Shaping a minibinder for the ribonuclease VapC

How does a small helical protein hold on to a surface that mixes hydrocarbon with charge? This site on the ribonuclease VapC, from a Gammaproteobacteria bacterium, sets leucine, isoleucine and alanine beside glutamines, acidic side chains and exposed loop backbone. A partner has to cover the nonpolar parts while repaying any polar group it deprives of water. All structures and binding outcomes here come from a predictive model, and none from an experiment.

The target sequence: MKYMLDTNICIYAIKGGDPHLDQRLDKCETGDLVMSAITLGELETGFAKSRAPDAARQQAAAIFQAVSVAPFDEAAARAFGQVQSAAPAKRGAYDRQIAAHAISLGLPVVTNNERDFEGIPGLNVENWTTSTTTDRGADAQGNQASERPDP

The starting binder, 78 residues long: EVTFQEFKRRLPPELRRSLLFLRQKFEDPEFRRFVDDVLSRPGYDQRELAEAIADYLAENGFPEVARALLDDIRRAFQ

A model of the two together, with the target as the first chain:
């Protein structure tokens, strides 16, 4: 386990097509990616609210096979108390629970918005979706050969 | 020996939501051998390649991924 994906990144991966996220995911191996059980609960809530819950869950099938679910255990719960003491949530508690879970596992959180996790001591944060990433790696993949039509 | 990037270029772009899984599955040498075989067949178009991948996944323990992939194929080639 190397990276904890936040709920928004999981949604981006389920939809597909974000070029920066796709580029980072191409470098990931089996076992690198995890989501919190808190994130799973948010995703399942979204499926339950969908007009077609089975179809919505089916769209996520590949991501659920590729990203493991970490249980929100006692260590995560104790870390949540420490996080809430040091950096109380400004909006909803889900980002603080996910942050605490990542801290308890010694993992960075991958997000599309670093500001959601700003000011949480002991948390490393990475953004895999912006055109201005925190690490300017490779950006040579703008034009692919036209070996197939684009729909 | 086919690389993942060569394999990815042969797939319809509508399969993007399955690419992370396929990238991970490409670590399996048996899957790589299967992909090498399918890509060596003359006359396979993008749809036939994608359907062959879905059939392999359904037979090899990933029926839900296979179904999602087939739904994406139907949308891409309807």
């Amino acid at each position: 386990m190397k990276y904890m994906l936040d709920t928004n990144i999981c949604i981006y991966a389920i939809k597909g097509g974000d070029p920066h996220l796709d580029q980072r995911l191409d470098k990931c191996e089996t076992g690198d990616l995890v989501m919190s059980a808190i994130t799973l609960g948010e995703l399942e809530t979204g499926f339950a609210k969908s007009r077609a819950p089975d179809a919505a869950r089916q769209q996520a099938a590949a991501i659920f096979q590729a990203v493991s679910v970490a249980p929100f255990d006692e260590a995560a719960a104790r870390a949540f108390g420490q996080v809430q003491s040091a950096a109380p949530a400004k909006r909803g508690a889900y980002d603080r629970q996910i942050a605490a879970h990542a801290i308890s596992l010694g993992l960075p959180v991958v997000t599309n918005n670093e500001r959601d996790f700003e000011g949480i001591p002991g948390l490393n944060v990475e953004n895999w979706t912006t055109s201005t990433t925190t690490d300017r790696g490779a950006d040579a993949q703008g034009n692919q050969a036209s070996e197939r039509p684009d729909p | 020996e086919v690389t993942f990037q060569e394999f990815k270029r042969r797939l319809p772009p509508e399969l993007r939501r399955s690419l992370l899984f396929l990238r991970q599955k490409f670590e399996d040498p048996e899957f790589r051998r299967f992909v090498d075989d399918v890509l060596s067949r003359p006359g396979y178009d993008q749809r036939e390649l994608a359907e062959a991948i879905a059939d392999y996944l359904a037979e090899n323990g990933f029926p839900e991924v296979a179904r999602a992939l087939l739904d994406d194929i139907r949308r891409a080639f309807q």

At the outset, the binder's second helix lies across the target's L25, L33, A62 and A66, and its fifth helix meets the target's Q58, A62 and Q65. Every substitution is made in the binder, and each design is compared with the running best, initially this starting sequence.

Q: What does E27->R, a charge reversal in the second helix, do?

A: It is predicted to weaken binding greatly. The glutamate lies against the target's E29 and hydrogen bonds to both the side chain and backbone of T30. With arginine, the binder cannot be placed reliably. A nearby acid might seem to invite a positive charge, but the hydrogen bonds to T30 probably matter more.

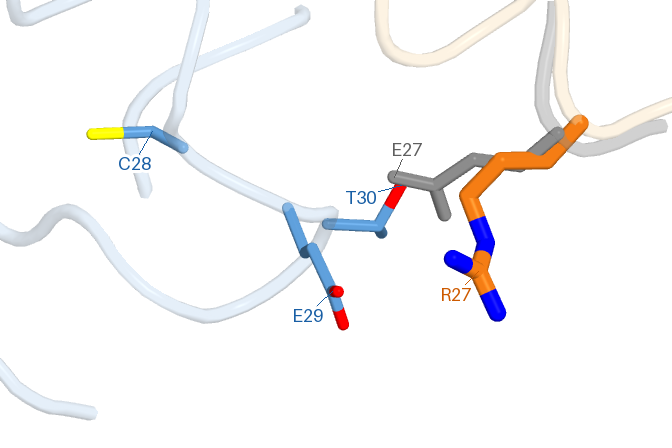
E27->R beside the target's C28, E29 and T30, with the old side chain gray, the new one orange and target residues blue. Here and below, any dashes link polar atoms that lie close in one sampled model; the text follows the consensus of the predictions, so the two can differ.

Q: What about Q24->F, one turn earlier?

A: The modelled interface improves greatly, and this becomes the running best. Glutamine touches the target's T30 and A66 and hydrogen bonds to the A66 backbone. Phenylalanine gives up that bond but reaches C28, E29 and L33 as well, while the binder's L20 gains contact with the target's I63. The ring probably fills a largely nonpolar hollow, burying enough surface to outweigh the lost bond.

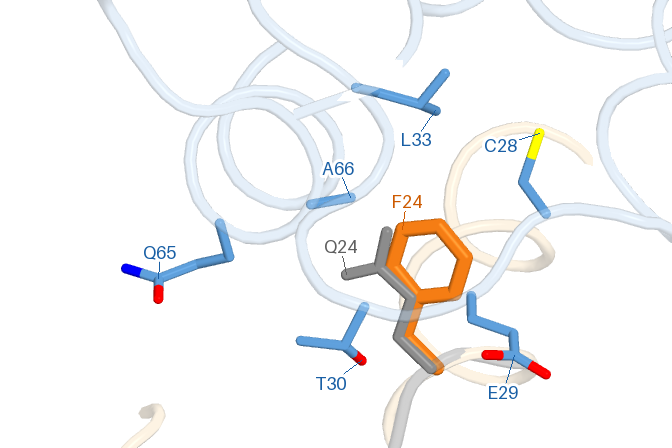
Q24->F among the target's C28, E29, T30, L33, Q65 and A66.

Q: With F24 in place, how does E27->R fare?

A: Again it is a far poorer predicted binder. The glutamate's bonds to the target's T30 are given up, and no dependable arrangement emerges. The neighboring ring evidently cannot compensate.

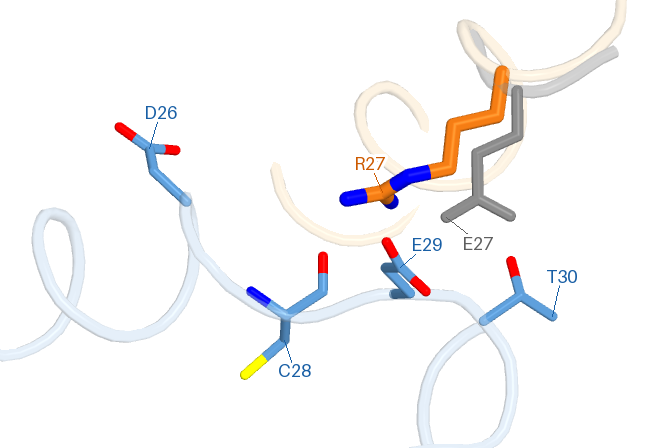
E27->R, overlaid on the earlier design's pose, near the target's D26, C28, E29 and T30.

Q: What happens with E14->G, in the loop before the second helix?

A: The substitution is computed to be highly unfavorable. E14 has no lasting contact with the target, yet with glycine the binder's position becomes uncertain. The contacts do not explain this, although a more flexible backbone could unsettle the start of the helix.

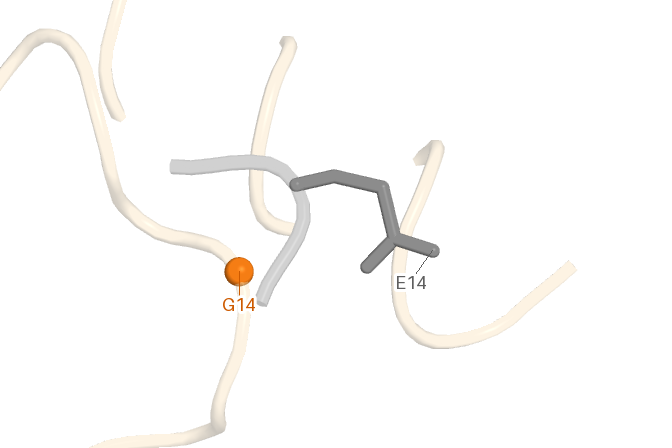
E14->G, with no target residue close enough to be drawn.

Q: How does R23->K, in the second helix, compare?

A: Predicted binding is about the same, and R23 stays. Arginine hydrogen bonds to the backbone of the target's D26; lysine does too, while also resting against D26 and bonding to the C28 backbone. Either long, positive donor seems able to serve these carbonyls.

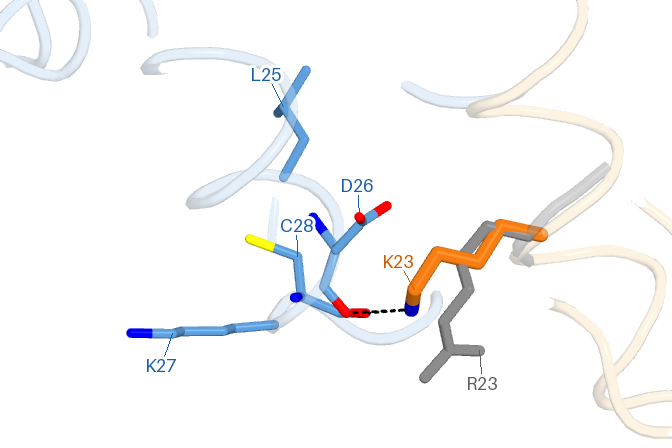
R23->K near the target's L25, D26, K27 and C28.

Q: What follows from F24->S?

A: The modelled interface deteriorates sharply. The ring spans the target's C28, E29, T30, L33 and A66, whereas serine yields no trustworthy complex. So small and polar a side chain presumably leaves the hollow empty.

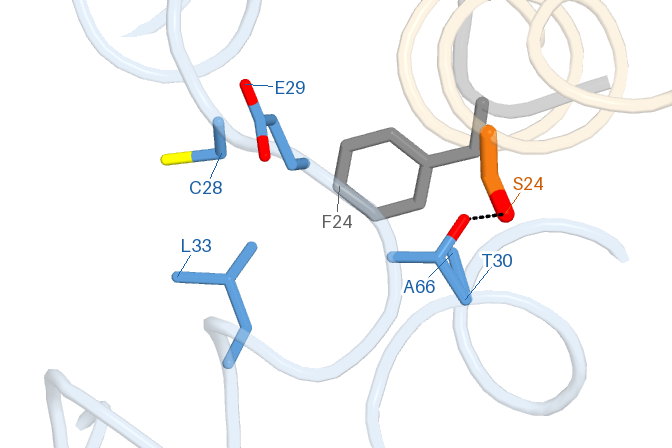
F24->S facing the target's C28, E29, T30, L33 and A66.

Q: And F24->R?

A: This too is predicted to weaken binding severely, with no settled placement of the binder. Arginine has bulk, but it would bring a charge toward the target's L33 and A66. The hollow appears to want nonpolar surface as well as size.

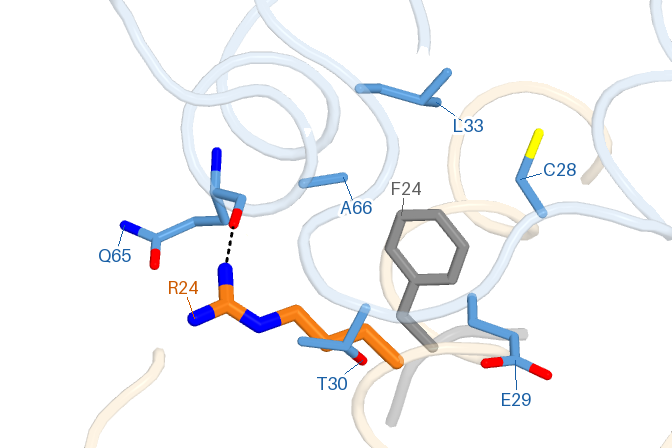
F24->R amid the target's C28, E29, T30, L33, Q65 and A66.

Q: In the first helix, what is the effect of F4->E?

A: The design is a much poorer predicted binder. F4 only grazes the target's D26, and glutamate makes no persistent contact. The binder's R23 gains a salt bridge to D26 and a bond to the target's L25 backbone, but its R17, L20 and F24 lose interactions with the target's Q59, I63 and L33, respectively. F4 may help hold the second helix in position, and an acid near D26 may also be repelled.

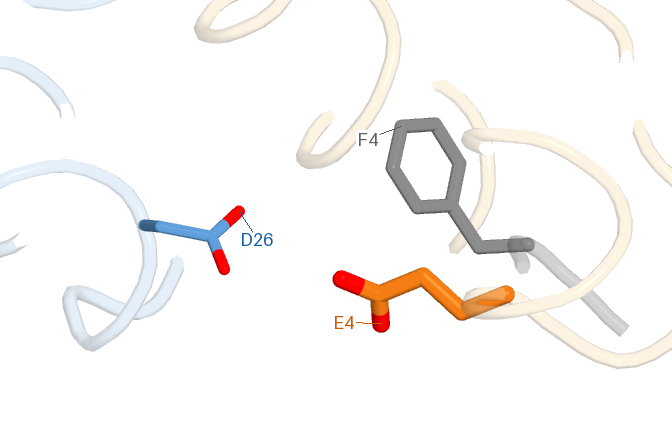
F4->E beside the target's D26.

Q: Along the same helix, what does K8->V do?

A: It is computed to be strongly unfavorable. Lysine forms a salt bridge with the target's D26, while the short, uncharged valine makes no steady contact. The binder's R23 takes up a bridge to D26, but apparently that is no adequate replacement.

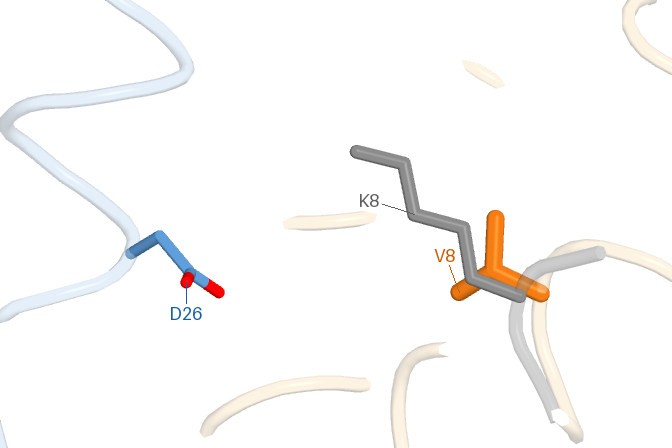
K8->V near the target's D26.

Q: How does the second helix respond to R17->Y?

A: Predicted binding weakens drastically. Arginine lies along the target's Q59 and hydrogen bonds to it; with tyrosine, the model finds no convincing docking. A rigid ring may be unable to follow the path of the flexible side chain.

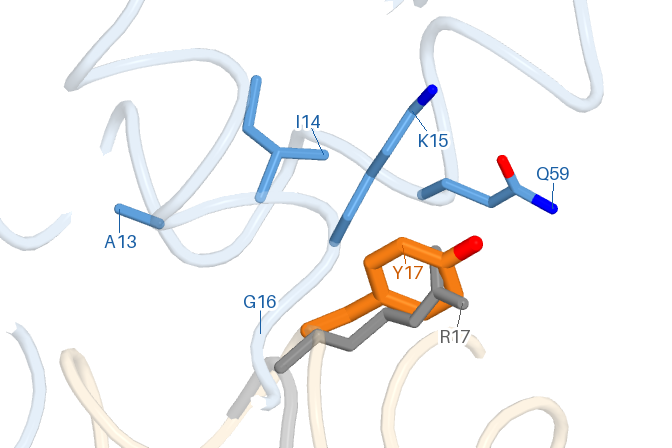
R17->Y near the target's A13, I14, K15, G16 and Q59.

Q: What comes of E27->D, which keeps the charge and removes a methylene?

A: The modelled interface deteriorates greatly. Aspartate keeps a hydrogen bond to the side chain of the target's T30, but loses the backbone bond and the close fit against E29 and T30. At the target's Q58, a bond from the binder's D71 gives way to one from its E64 backbone. Charge alone seems insufficient at position 27 without glutamate's reach.

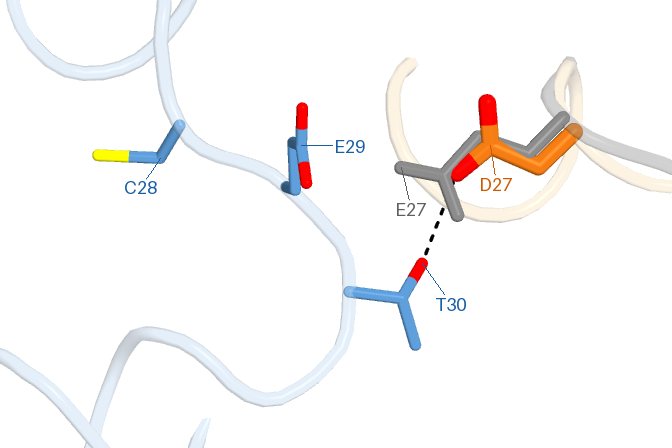
E27->D beside the target's C28, E29 and T30.

Q: In the fifth helix, what does R67->A change?

A: Predicted binding hardly moves, and the substitution is not kept. Arginine rests on the target's Q58 and hydrogen bonds to it, whereas alanine just brushes it. That bond probably earns little over what water would offer both partners.

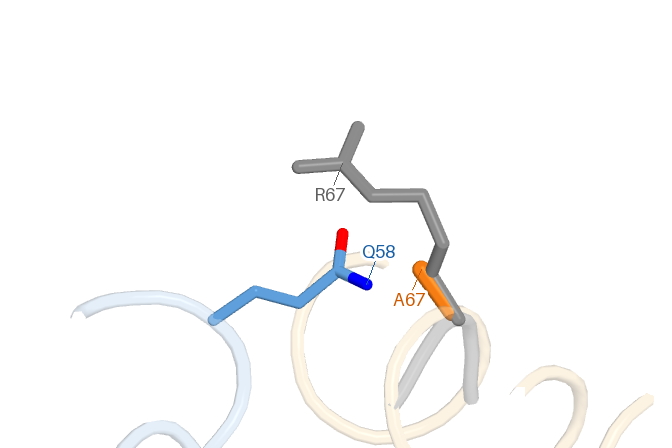
R67->A next to the target's Q58.

Q: What about R16->K, early in the second helix?

A: It is computed to be roughly neutral, so R16 remains. Arginine touches the target's G16 and bonds to the K15 backbone. Lysine touches G16 and G17 without that bond, and the binder's R17 loses its bond to the target's Q59. Neither bond appears decisive, which suggests that R17 contributes more through fit or charge.

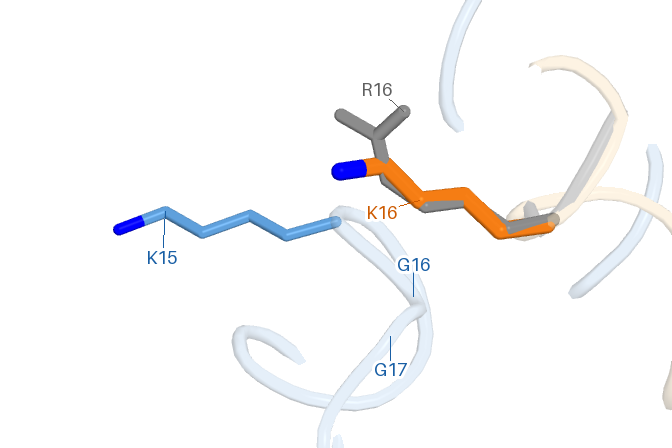
R16->K alongside the target's K15, G16 and G17.

Q: How does E27->N, a neutral amide, fare?

A: It gives a far poorer predicted binder, with no reliable orientation on the target. Asparagine lacks both the length and the charge of the glutamate that bonds to the target's T30. Together with arginine and aspartate, it suggests that this spot needs a carboxylate at just the right distance.

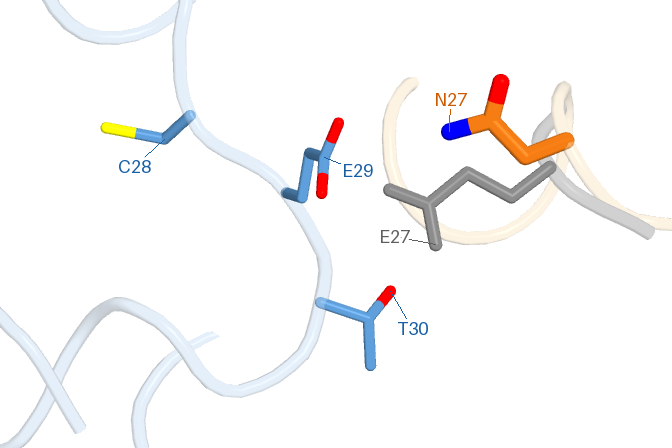
E27->N, superimposed on the earlier design's pose, by the target's C28, E29 and T30.

Q: What happens with V65->W in the fifth helix?

A: The substitution is predicted to weaken binding substantially. Valine sits against the target's A62 and Q65, and tryptophan leaves the complex poorly defined. There is probably no room for an indole where these helices meet.

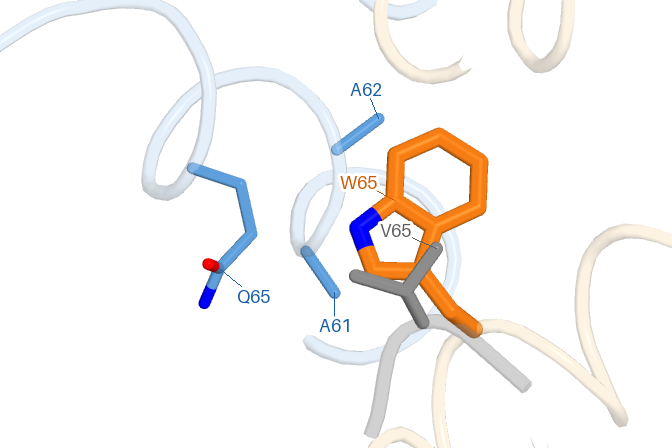
V65->W facing the target's A61, A62 and Q65.

Q: And S18->Y in the second helix?

A: This is a better predicted binder, and it becomes the running best. Serine scarcely reaches the target's A62, while tyrosine settles against it. The ring likely covers a nonpolar patch that the smaller residue leaves open.

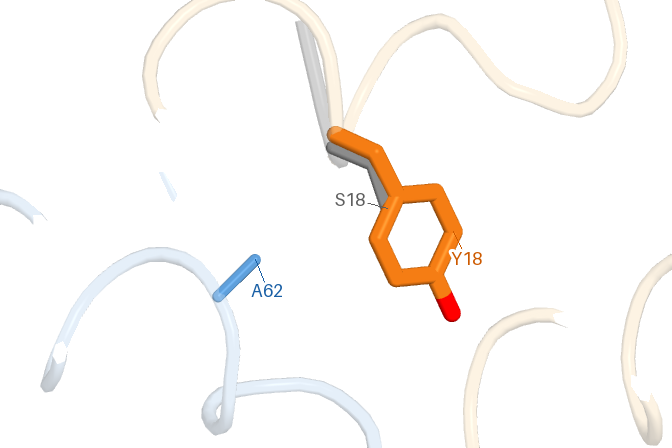
S18->Y beside the target's A62.

Q: With both Y18 and F24 present, what does E27->R do?

A: Once more it is computed to be very unfavorable. The glutamate still bonds to the side chain and backbone of the target's T30, and arginine gives no credible complex. Added packing elsewhere does not seem to relax this polar requirement.

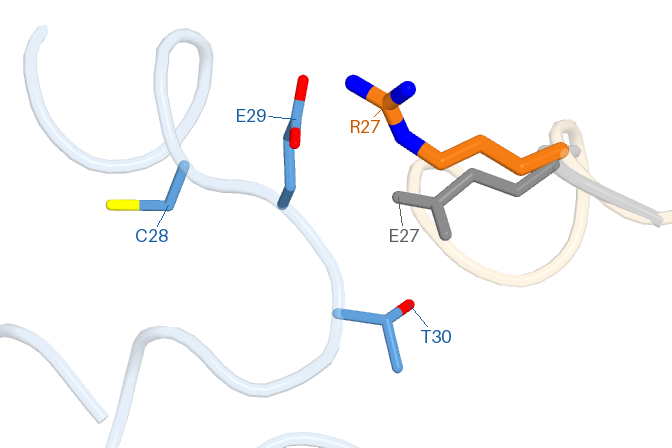
E27->R, laid onto the earlier design's pose, near the target's C28, E29 and T30.

Q: At the binder's amino terminus, what is the effect of E1->M?

A: The modelled interface is essentially unchanged, and E1 is retained. Neither residue holds a contact with the target, so the chemistry here probably matters little.

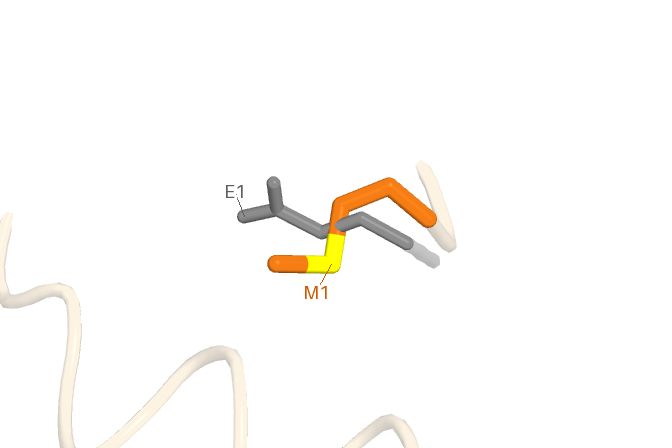
E1->M, with no target residue near enough to show.

Q: What does R23->L do?

A: It is predicted to weaken binding, and is set aside. In the running best, arginine hydrogen bonds to the backbone of the target's L25, D26 and C28. Leucine still leans on D26, but its side chain cannot donate such bonds. Since lysine is tolerated, the need seems to be for a long, positive donor.

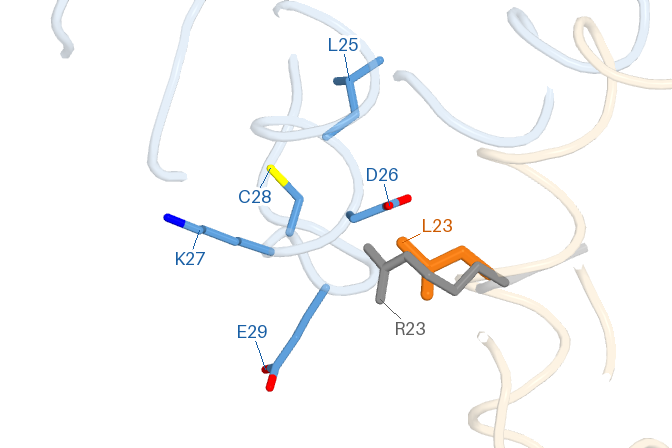
R23->L near the target's L25, D26, K27, C28 and E29.

The best design overall carries Q24->F and S18->Y. It is a far better predicted binder than the start, and its interface is modelled with confidence.

Its sequence: EVTFQEFKRRLPPELRRYLLFLRFKFEDPEFRRFVDDVLSRPGYDQRELAEAIADYLAENGFPEVARALLDDIRRAFQ

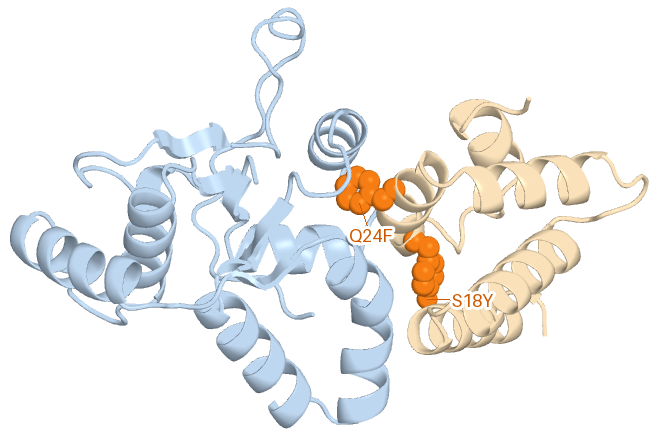
The final complex, with the target pale blue, the binder pale orange and the side chains that differ from the start as orange spheres.

What, then, does this target want? The predictions favor a second helix that presents aromatic rings at binder position 24, by the target's L33 and A66, and at 18, over its A62. The binder's L20 and F21 complete this nonpolar face, though neither is varied here. Around it, they favor glutamate at 27 for the target's T30, lysine at 8 for its D26, arginine or lysine at 23 for the nearby backbone, and arginine at 17 along its Q59. Binder position 65 suits a compact side chain such as valine, while 1, 16 and 67 tolerate the substitutions tried.

The predictions argue against shortening or reversing the acid at 27, putting a small polar or charged residue at 24, removing the positive charge at 8 or 23, and placing tyrosine at 17 or tryptophan at 65. They also favor keeping the binder's F4 and E14, which appear to matter despite making little or no contact with the target.